# Reshaping a nanobody against a LysR family regulator

A tyrosine in a helix near the end of the target chain was the landmark of this site, touched by all three CDR loops of the starting nanobody. The target was a LysR family transcriptional regulator from Leuconostoc mesenteroides, possibly just one domain of it. Every structure and binding outcome here came from prediction, and none was measured.

Target sequence: MEIKQLEYFVTAHNCGSLSKAAAKLFTTQPNVSRVIKLFEQELGSPLFERTSKGLKLTAYGKSIYSYAKKF

Starting nanobody: QVQLVESGGGLVQAGGSLRLSCAASGRDVSLYSMGWFRQAPGKEREFVAAIQPEGGPTYYADSVKGRFTISRDNAKNTVYLQMNSLKPEDTAVYYCAAYLFELNRNNALGVKVYWGQGTQVTVSS

Predicted complex (target, then binder):
Amino acid sequence: MEIKQLEYFVTAHNCGSLSKAAAKLFTTQPNVSRVIKLFEQELGSPLFERTSKGLKLTAYGKSIYSYAKKF
Amino acid sequence: QVQLVESGGGLVQAGGSLRLSCAASGRDVSLYSMGWFRQAPGKEREFVAAIQPEGGPTYYADSVKGRFTISRDNAKNTVYLQMNSLKPEDTAVYYCAAYLFELNRNNALGVKVYWGQGTQVTVSS
Repeated sequence: MEIKQLEYFVTAHNCGSLSKAAAKLFTTQPNVSRVIKLFEQELGSPLFERTSKGLKLTAYGKSIYSYAKKF
Repeated sequence: QVQLVESGGGLVQAGGSLRLSCAASGRDVSLYSMGWFRQAPGKEREFVAAIQPEGGPTYYADSVKGRFTISRDNAKNTVYLQMNSLKPEDTAVYYCAAYLFELNRNNALGVKVYWGQGTQVTVSS
């Protein structure tokens, strides 16, 4: 249960891009991507999908984000 | 600890309906986000639906939107999945899940997920 997983997930969505999230978190894009993938494995399903317009939440991702915002 | 027990699965003809129940025990889950997932043989588990606490919003996978409805009855500590217009592609083991965000010992926000054992839904053509 790693603090980075939830923080990285929220930041990636808010920035709309893994590279911008990495900059804000003072880390690298590969590290952000890896942490988010581990979070998705822990939660049992993908939270993001790649589209022609960039990074987008899945339906599951929207439900997790909505719940997380209450904190 | 939270324990989740799914029920209501079975065999149904295509076009039919089923209602799944997920009874929670051990703790009041009224403040938890609750969800349904499914896993067909040879496939990865996929998200089906989620419902947030206190009359909060619901979320659905595109493949079930308009056909399935998630709901909860906090007085009964139970979550439901109403499945209408069932298709053979809906055949799977359906799992209930409960999520709790909490601070750990280091004041870090984490998430704990509790899973049920699953109930089989089989849709014949």

Numbering runs sequentially along each chain, without an antibody scheme. The tyrosine was target Tyr67, whose helix also presented Tyr60, Ser63, Ile64 and Ser66. The binder's CDR2 lay along this helix, its framework Phe37 and Phe47 met target Tyr60, and CDR3 reached a hydrophobic patch formed by target Leu6, Phe39, Leu43 and Phe71. A script chose the changes, all in the binder, and made each mutant from the running best, initially the starting design.

## 1. Y32L and P53R

With Y32L and P53R, predicted affinity declined from the running best. Binder Tyr32 in CDR1 had only grazed target Tyr67, and leucine made no lasting contact. In CDR2, Arg53 kept the proline's contact with that ring and added a hydrogen bond. Giving up proline's rigidity may have cost more than the bond repaid.

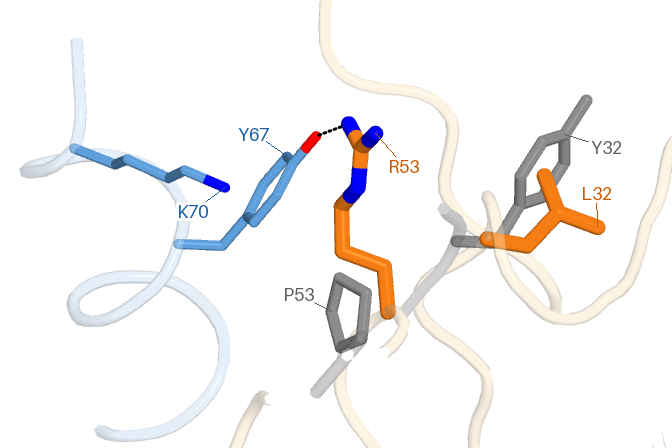
P53R and Y32L near target Tyr67 and Lys70, with old side chains gray, new ones orange and target residues blue. Only one of the repeated predictions is pictured each time, with dashes for its possible hydrogen bonds; only those that persist from model to model count as bonds in the text.

## 2. Y32D and P53K

Y32D and P53K rendered the binder a weaker predicted partner. Lys53 still rested against target Tyr67, while Asp32 found no stable contact. Binder Ser33 also slipped off Tyr67, and binder Phe101 left target Ala68, suggesting that the disturbance spread to neighbouring residues.

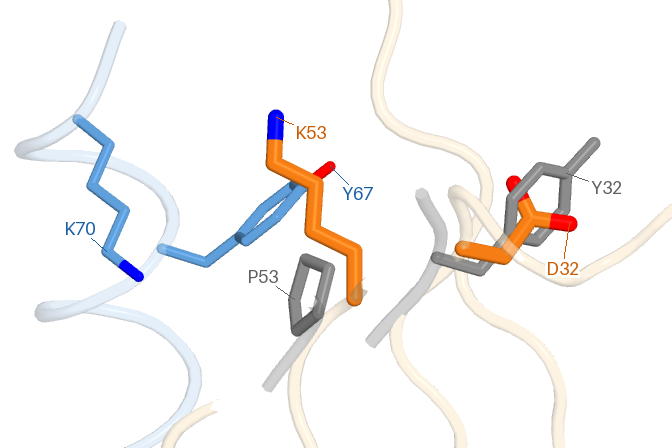
P53K and Y32D beside target Tyr67 and Lys70.

## 3. L100M and F101Y

Predicted binding went down sharply with L100M and F101Y, and the complex could not be modelled reliably. In CDR3, binder Leu100 had been peripheral, but Phe101 had nestled among target Leu6, Tyr67, Ala68 and Phe71. A hydroxyl could be costly in such greasy surroundings, though the methionine may share the blame.

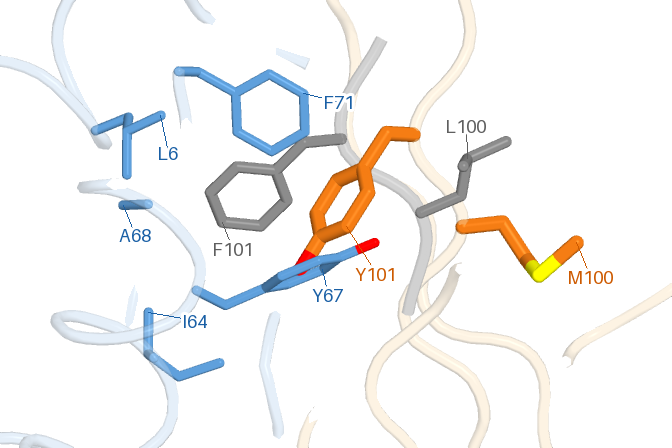
F101Y and L100M, overlaid on the earlier pose, with target Leu6, Tyr67, Ala68 and Phe71.

## 4. Y59H and G110M

Y59H with G110M was about neutral for predicted binding. Binder His59 in CDR2 kept the tyrosine's contacts with target Lys62 and Ser63 but lost Ser66, hydrogen bond included. Binder Met110 reached target Met1 and Glu2, while binder Ala108 and Val111 let go of target Ile3 and Leu43, respectively. Gains and losses may have cancelled, and the starting design stayed.

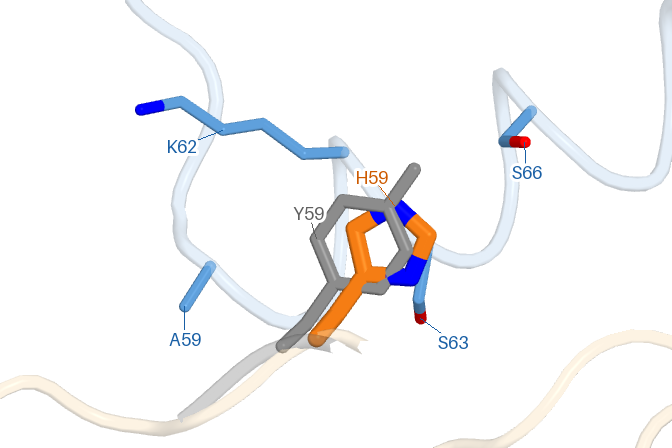
Y59H facing target Lys62, Ser63 and Ser66.

## 5. Y32V, S33K and Y59S

My read on Y32V, S33K and Y59S was a large loss in predicted affinity. No dependable binding geometry emerged. Lysine put a charge where binder Ser33 had touched target Tyr67, and serine removed the ring that had covered target Lys62 and Ser63. Either could have hurt, as could the valine.

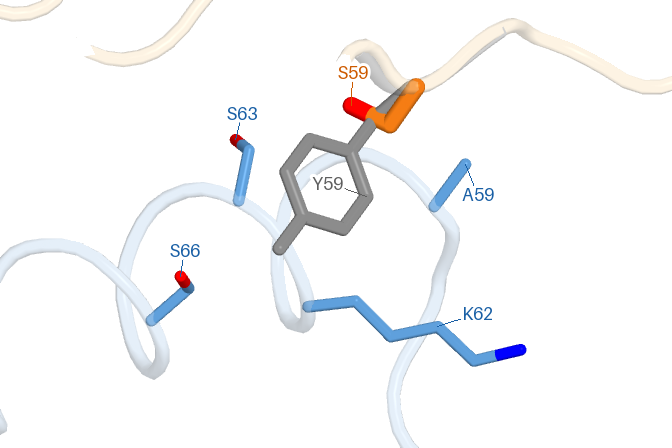
Y59S, overlaid on the earlier pose, near target Lys62, Ser63 and Ser66.

## 6. S33A and Y59H

S33A and Y59H brought no real departure from the running best in predicted affinity, and were not kept. Binder Ala33 touched target Tyr67 as serine had, and His59 again held target Lys62 and Ser63 without Ser66. Neither the serine hydroxyl nor the hydrogen bond to Ser66 seemed essential.

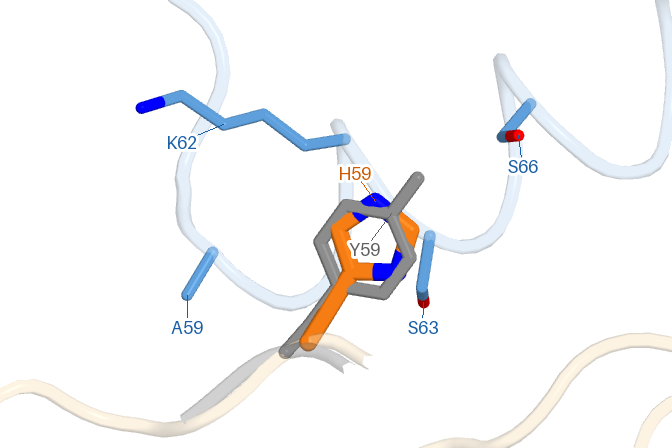
Y59H alongside target Ala59, Lys62, Ser63 and Ser66.

## 7. Y32V and P53R

Y32V and P53R made the binder less potent in the prediction, leaving its placement uncertain. Replacing binder Tyr32 and Pro53 together, at the edge of target Tyr67, had now been unfavorable in each combination. They may help shape their loops, but these pairs could not show which mattered.

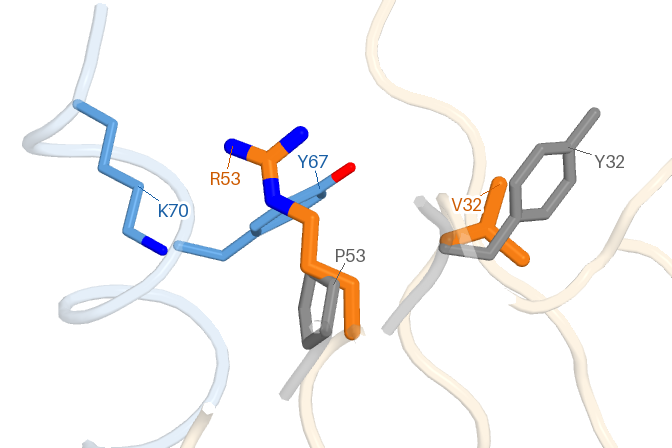
P53R and Y32V with target Tyr67 and Lys70.

## 8. L31S, Y59T and L109V

Computed binding fell with L31S, Y59T and L109V, and the docking was too uncertain to read. Binder Leu31 had bonded to target Tyr67 through its backbone, which serine could in principle also do. Threonine removed the ring at binder position 59, and valine shortened a side chain that had reached target Leu6 and Phe71. The cause remained unresolved.

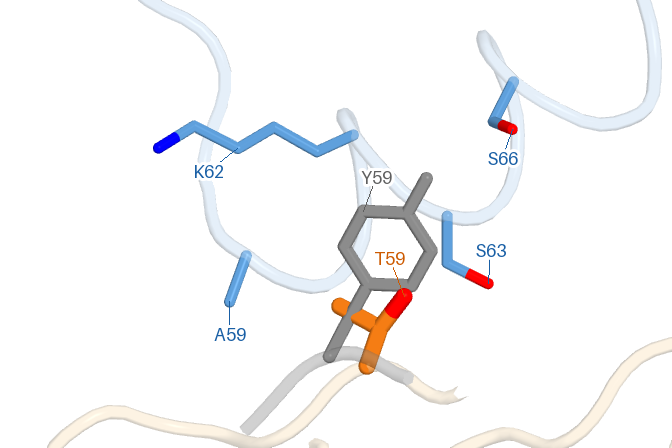
Y59T near target Lys62, Ser63 and Ser66.

## 9. L31V, Y99R and L109R

L31V, Y99R and L109R were strongly unfavorable for predicted binding, and gave no trustworthy complex. Binder Tyr99 in CDR3 had lain against target Tyr60 and Tyr67, hydrogen bonding to both, and Leu109 had faced the hydrophobic patch. Bringing arginines onto this largely nonpolar surface plausibly carried a heavy desolvation cost.

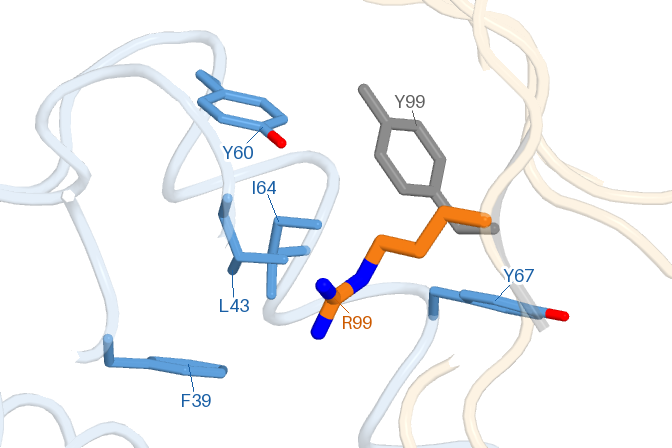
Y99R, overlaid on the earlier pose, among target Phe39, Leu43, Tyr60, Ile64 and Tyr67.

## 10. S33L and F101L

I read S33L and F101L as a probable gain in modelled affinity, and this mutant became the running best. Binder Leu33 spanned target Ser63 and Tyr67, where serine had reached only the tyrosine. Leu101 retained target Tyr67 and Phe71 but gave up Leu6 and Ala68, and binder Val111 picked up Leu6. Better nonpolar coverage of the helix was a plausible reason, though neither change was tested alone.

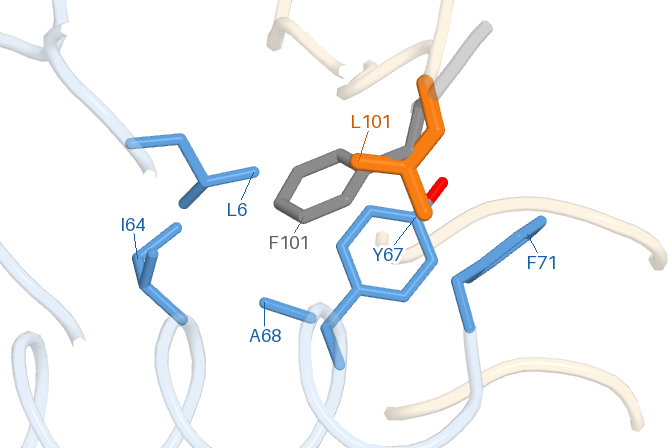
F101L among target Leu6, Tyr67, Ala68 and Phe71.

## 11. L33N and L100Q

L33N and L100Q produced a steep decline from the running best in predicted affinity. Binder Asn33 stayed against target Tyr67 and formed a backbone hydrogen bond to it, but lost Ser63. Gln100 remained as marginal as the leucine. Binder Gln52 even gained hydrogen bonds to target Ser66 and Lys70. Polar contacts, which must compete with water, apparently could not replace what the leucines supplied.

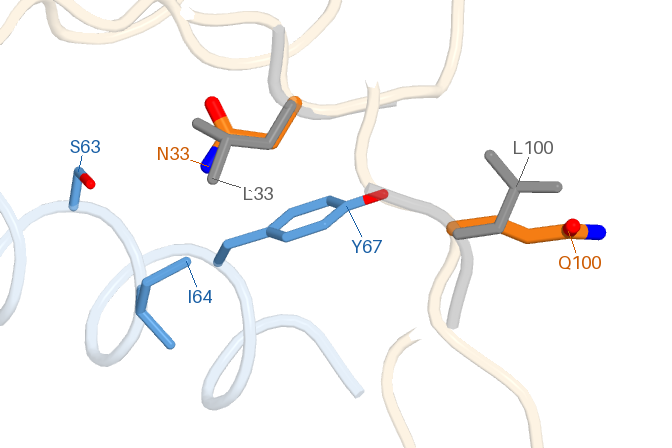
L33N and L100Q near target Ser63, Ile64 and Tyr67.

## 12. L109I and V113W

L109I and V113W rendered the binder far less potent in the model. Yet binder Ile109 kept target Leu6 and Phe71 and added Ile3, while Trp113 in CDR3 kept the valine's contact with target Leu43 and added Tyr60. Backbone hydrogen bonds to target Tyr67 also appeared elsewhere. The contacts did not explain this result.

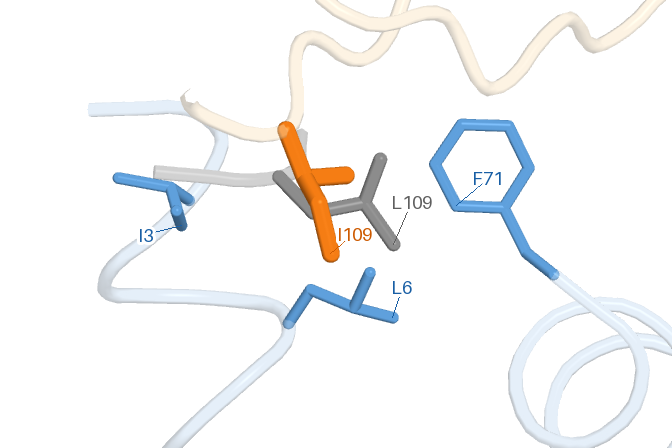
L109I against target Ile3, Leu6 and Phe71.

## 13. P57D, A108H and V111L

Predicted binding went up with P57D, A108H and V111L, and all were carried forward. Binder Val111 had touched target Leu6 and Phe39, whereas the longer leucine bridged Phe39, Leu43, Ile64 and Tyr67. His108 settled against target Ile3, where alanine had only skimmed Lys4, and position 57 stayed out of contact. Binder Leu101 and Leu103 gained target Ala68 and Phe71, respectively, although Tyr59 lost its bond to target Ser66. Fuller occupation of the hydrophobic patch was my preferred, unproven explanation.

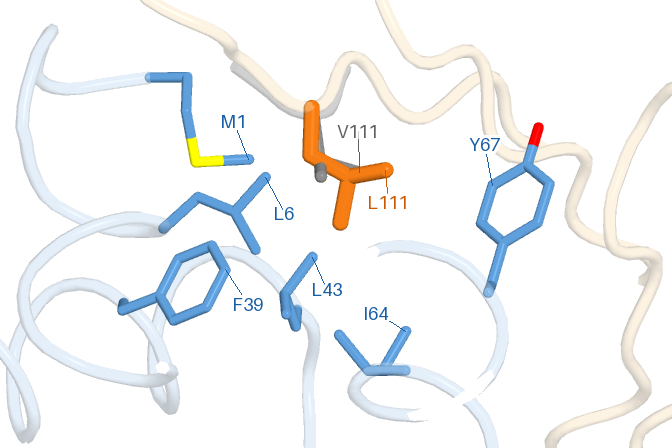
V111L surrounded by target Leu6, Phe39, Leu43, Ile64 and Tyr67.

## 14. L33G, P53N and Y59R

L33G, P53N and Y59R were highly unfavorable for computed binding, with no credible arrangement of the complex. Glycine removed a side chain that by now covered target Ser63, Ile64 and Tyr67. Asparagine replaced the rigid proline, and arginine put a positive charge near target Lys62. The combination probably loosened the hold along the whole helix.

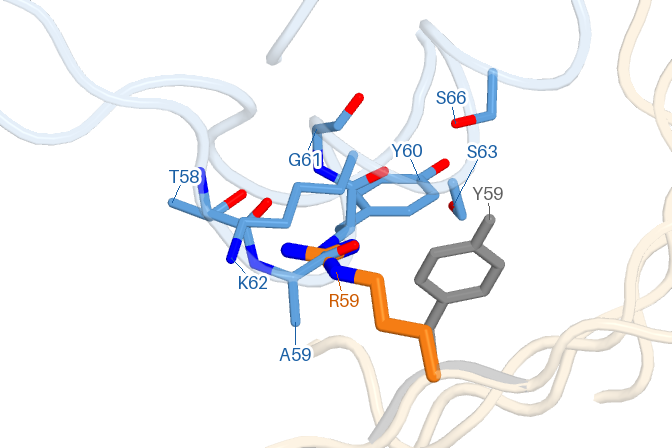
Y59R, overlaid on the earlier pose, beside target Tyr60, Lys62, Ser63 and Ser66.

## 15. Y99T, L101V and L109N

For Y99T, L101V and L109N, my read was probably no real difference in predicted affinity, so the running best stood. Binder Thr99 kept only the backbone hydrogen bond to target Tyr67. Val101 held target Tyr67 and Phe71 but not Ala68, and Asn109 merely brushed Leu6 and Phe71. That so much contact could go suggested that neither the ring at binder position 99 nor the leucine at 109 was indispensable.

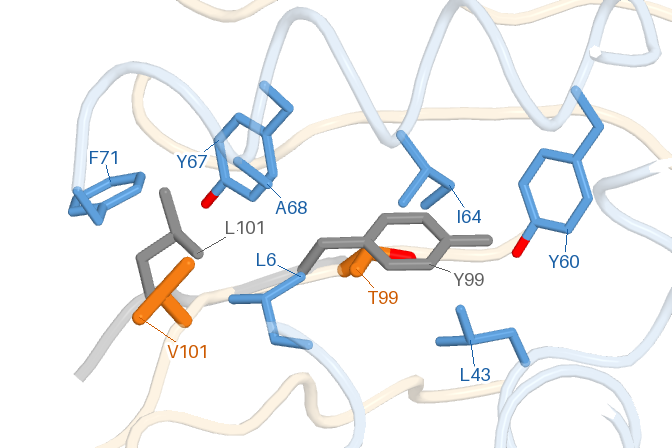
L101V and Y99T with target Tyr60, Ile64, Tyr67 and Phe71.

## 16. Q52N, L101S and G110I

With Q52N, L101S and G110I, modelled affinity dropped below the running best. In CDR2, binder Gln52 had bonded to the backbone of target Ser63 and leaned on Tyr67; the shorter asparagine bonded to Ser66 instead. Ser101 kept target Phe71 but lost Tyr67 and Ala68, and Ile110 scarcely reached Glu2. Withdrawing from the central tyrosine on both sides may have been the cost.

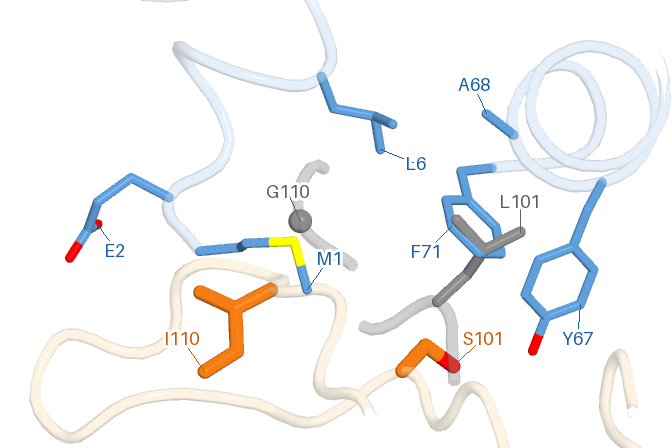
L101S and G110I near target Glu2, Leu6, Tyr67 and Phe71.

## 17. Y99I and L109P

Y99I and L109P rendered the binder more potent in the prediction, giving a new running best. Binder Ile99 lost the hydrogen bond to target Tyr60 and the ring contact with Tyr67, but kept nonpolar contact with Tyr60 and Ile64 and the backbone bond to Tyr67. Pro109 left target Phe71 and only grazed Leu6. Binder Leu31 and Tyr59 regained hydrogen bonds to target Tyr67 and Ser66, respectively. Isoleucine may have fitted more comfortably, or proline may have steadied CDR3.

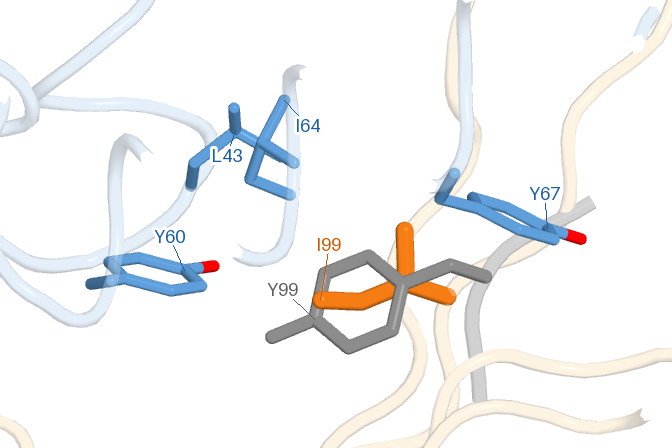
Y99I among target Leu43, Tyr60, Ile64 and Tyr67.

## 18. E54S and G110A

Predicted binding stayed about put with E54S and G110A, which were not adopted. Binder Ser54 lost the glutamate's faint contact with target Lys70, and Ala110 hardly touched target Leu6, much like glycine. Binder His108 shifted from target Ile3 to Lys4, and binder Asn106 bonded to target Glu2. Rearranging this rim seemed to matter little.

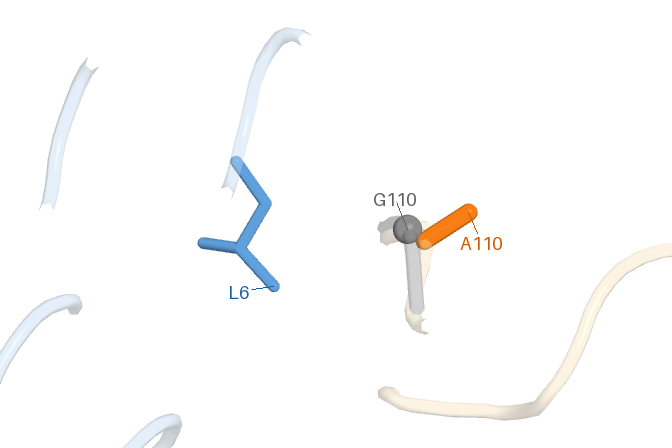
G110A next to target Leu6.

## What this target wants from a binder

The best design overall was mutant 17, carrying S33L, P57D, Y99I, F101L, A108H, L109P and V111L. It was predicted to bind far better than the start, with a confidently modelled interface.

Final sequence: QVQLVESGGGLVQAGGSLRLSCAASGRDVSLYLMGWFRQAPGKEREFVAAIQPEGGDTYYADSVKGRFTISRDNAKNTVYLQMNSLKPEDTAVYYCAAILLELNRNNHPGLKVYWGQGTQVTVSS

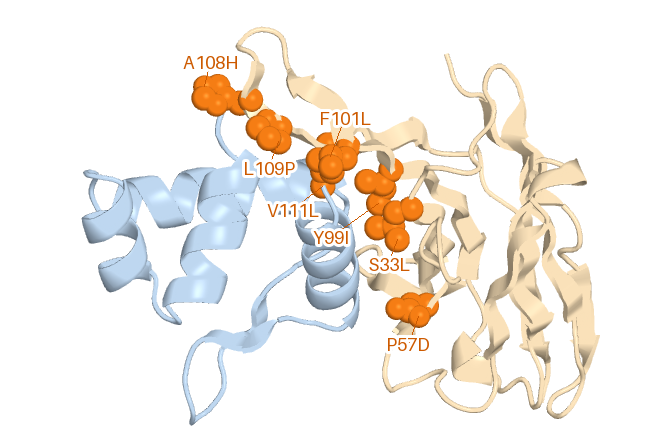
The final complex, with the target pale blue, the binder pale orange and side chains differing from the start as orange spheres.

The predictions favored surrounding target Tyr67 with medium-sized nonpolar side chains and backbone hydrogen bonds, the latter from binder positions 31, 99 and 101. Binder Leu33 covered the helix, Ile99 met target Tyr60 and Ile64, Leu101 joined Tyr67 to Phe71, and Leu111 reached Phe39 and Leu43. Because changes always came in groups, these individual preferences remained inferences.

Around that core, the models favored keeping binder Gln52, the Tyr32 and Pro53 pair, and a ring at position 59, where histidine was tolerated. Framework Phe37 and Phe47 stayed against target Tyr60, untested by mutation. Binder positions 54 and 110 looked more forgiving, and 109 did not need extensive contact.

The predictions argued against combinations that put lysine, asparagine or glycine at binder position 33, arginine at 99, a hydroxyl-bearing side chain at 101 or tryptophan at 113. Extra contacts alone were no guarantee: what the models favored was a close, mostly aliphatic fit around the target's tyrosine.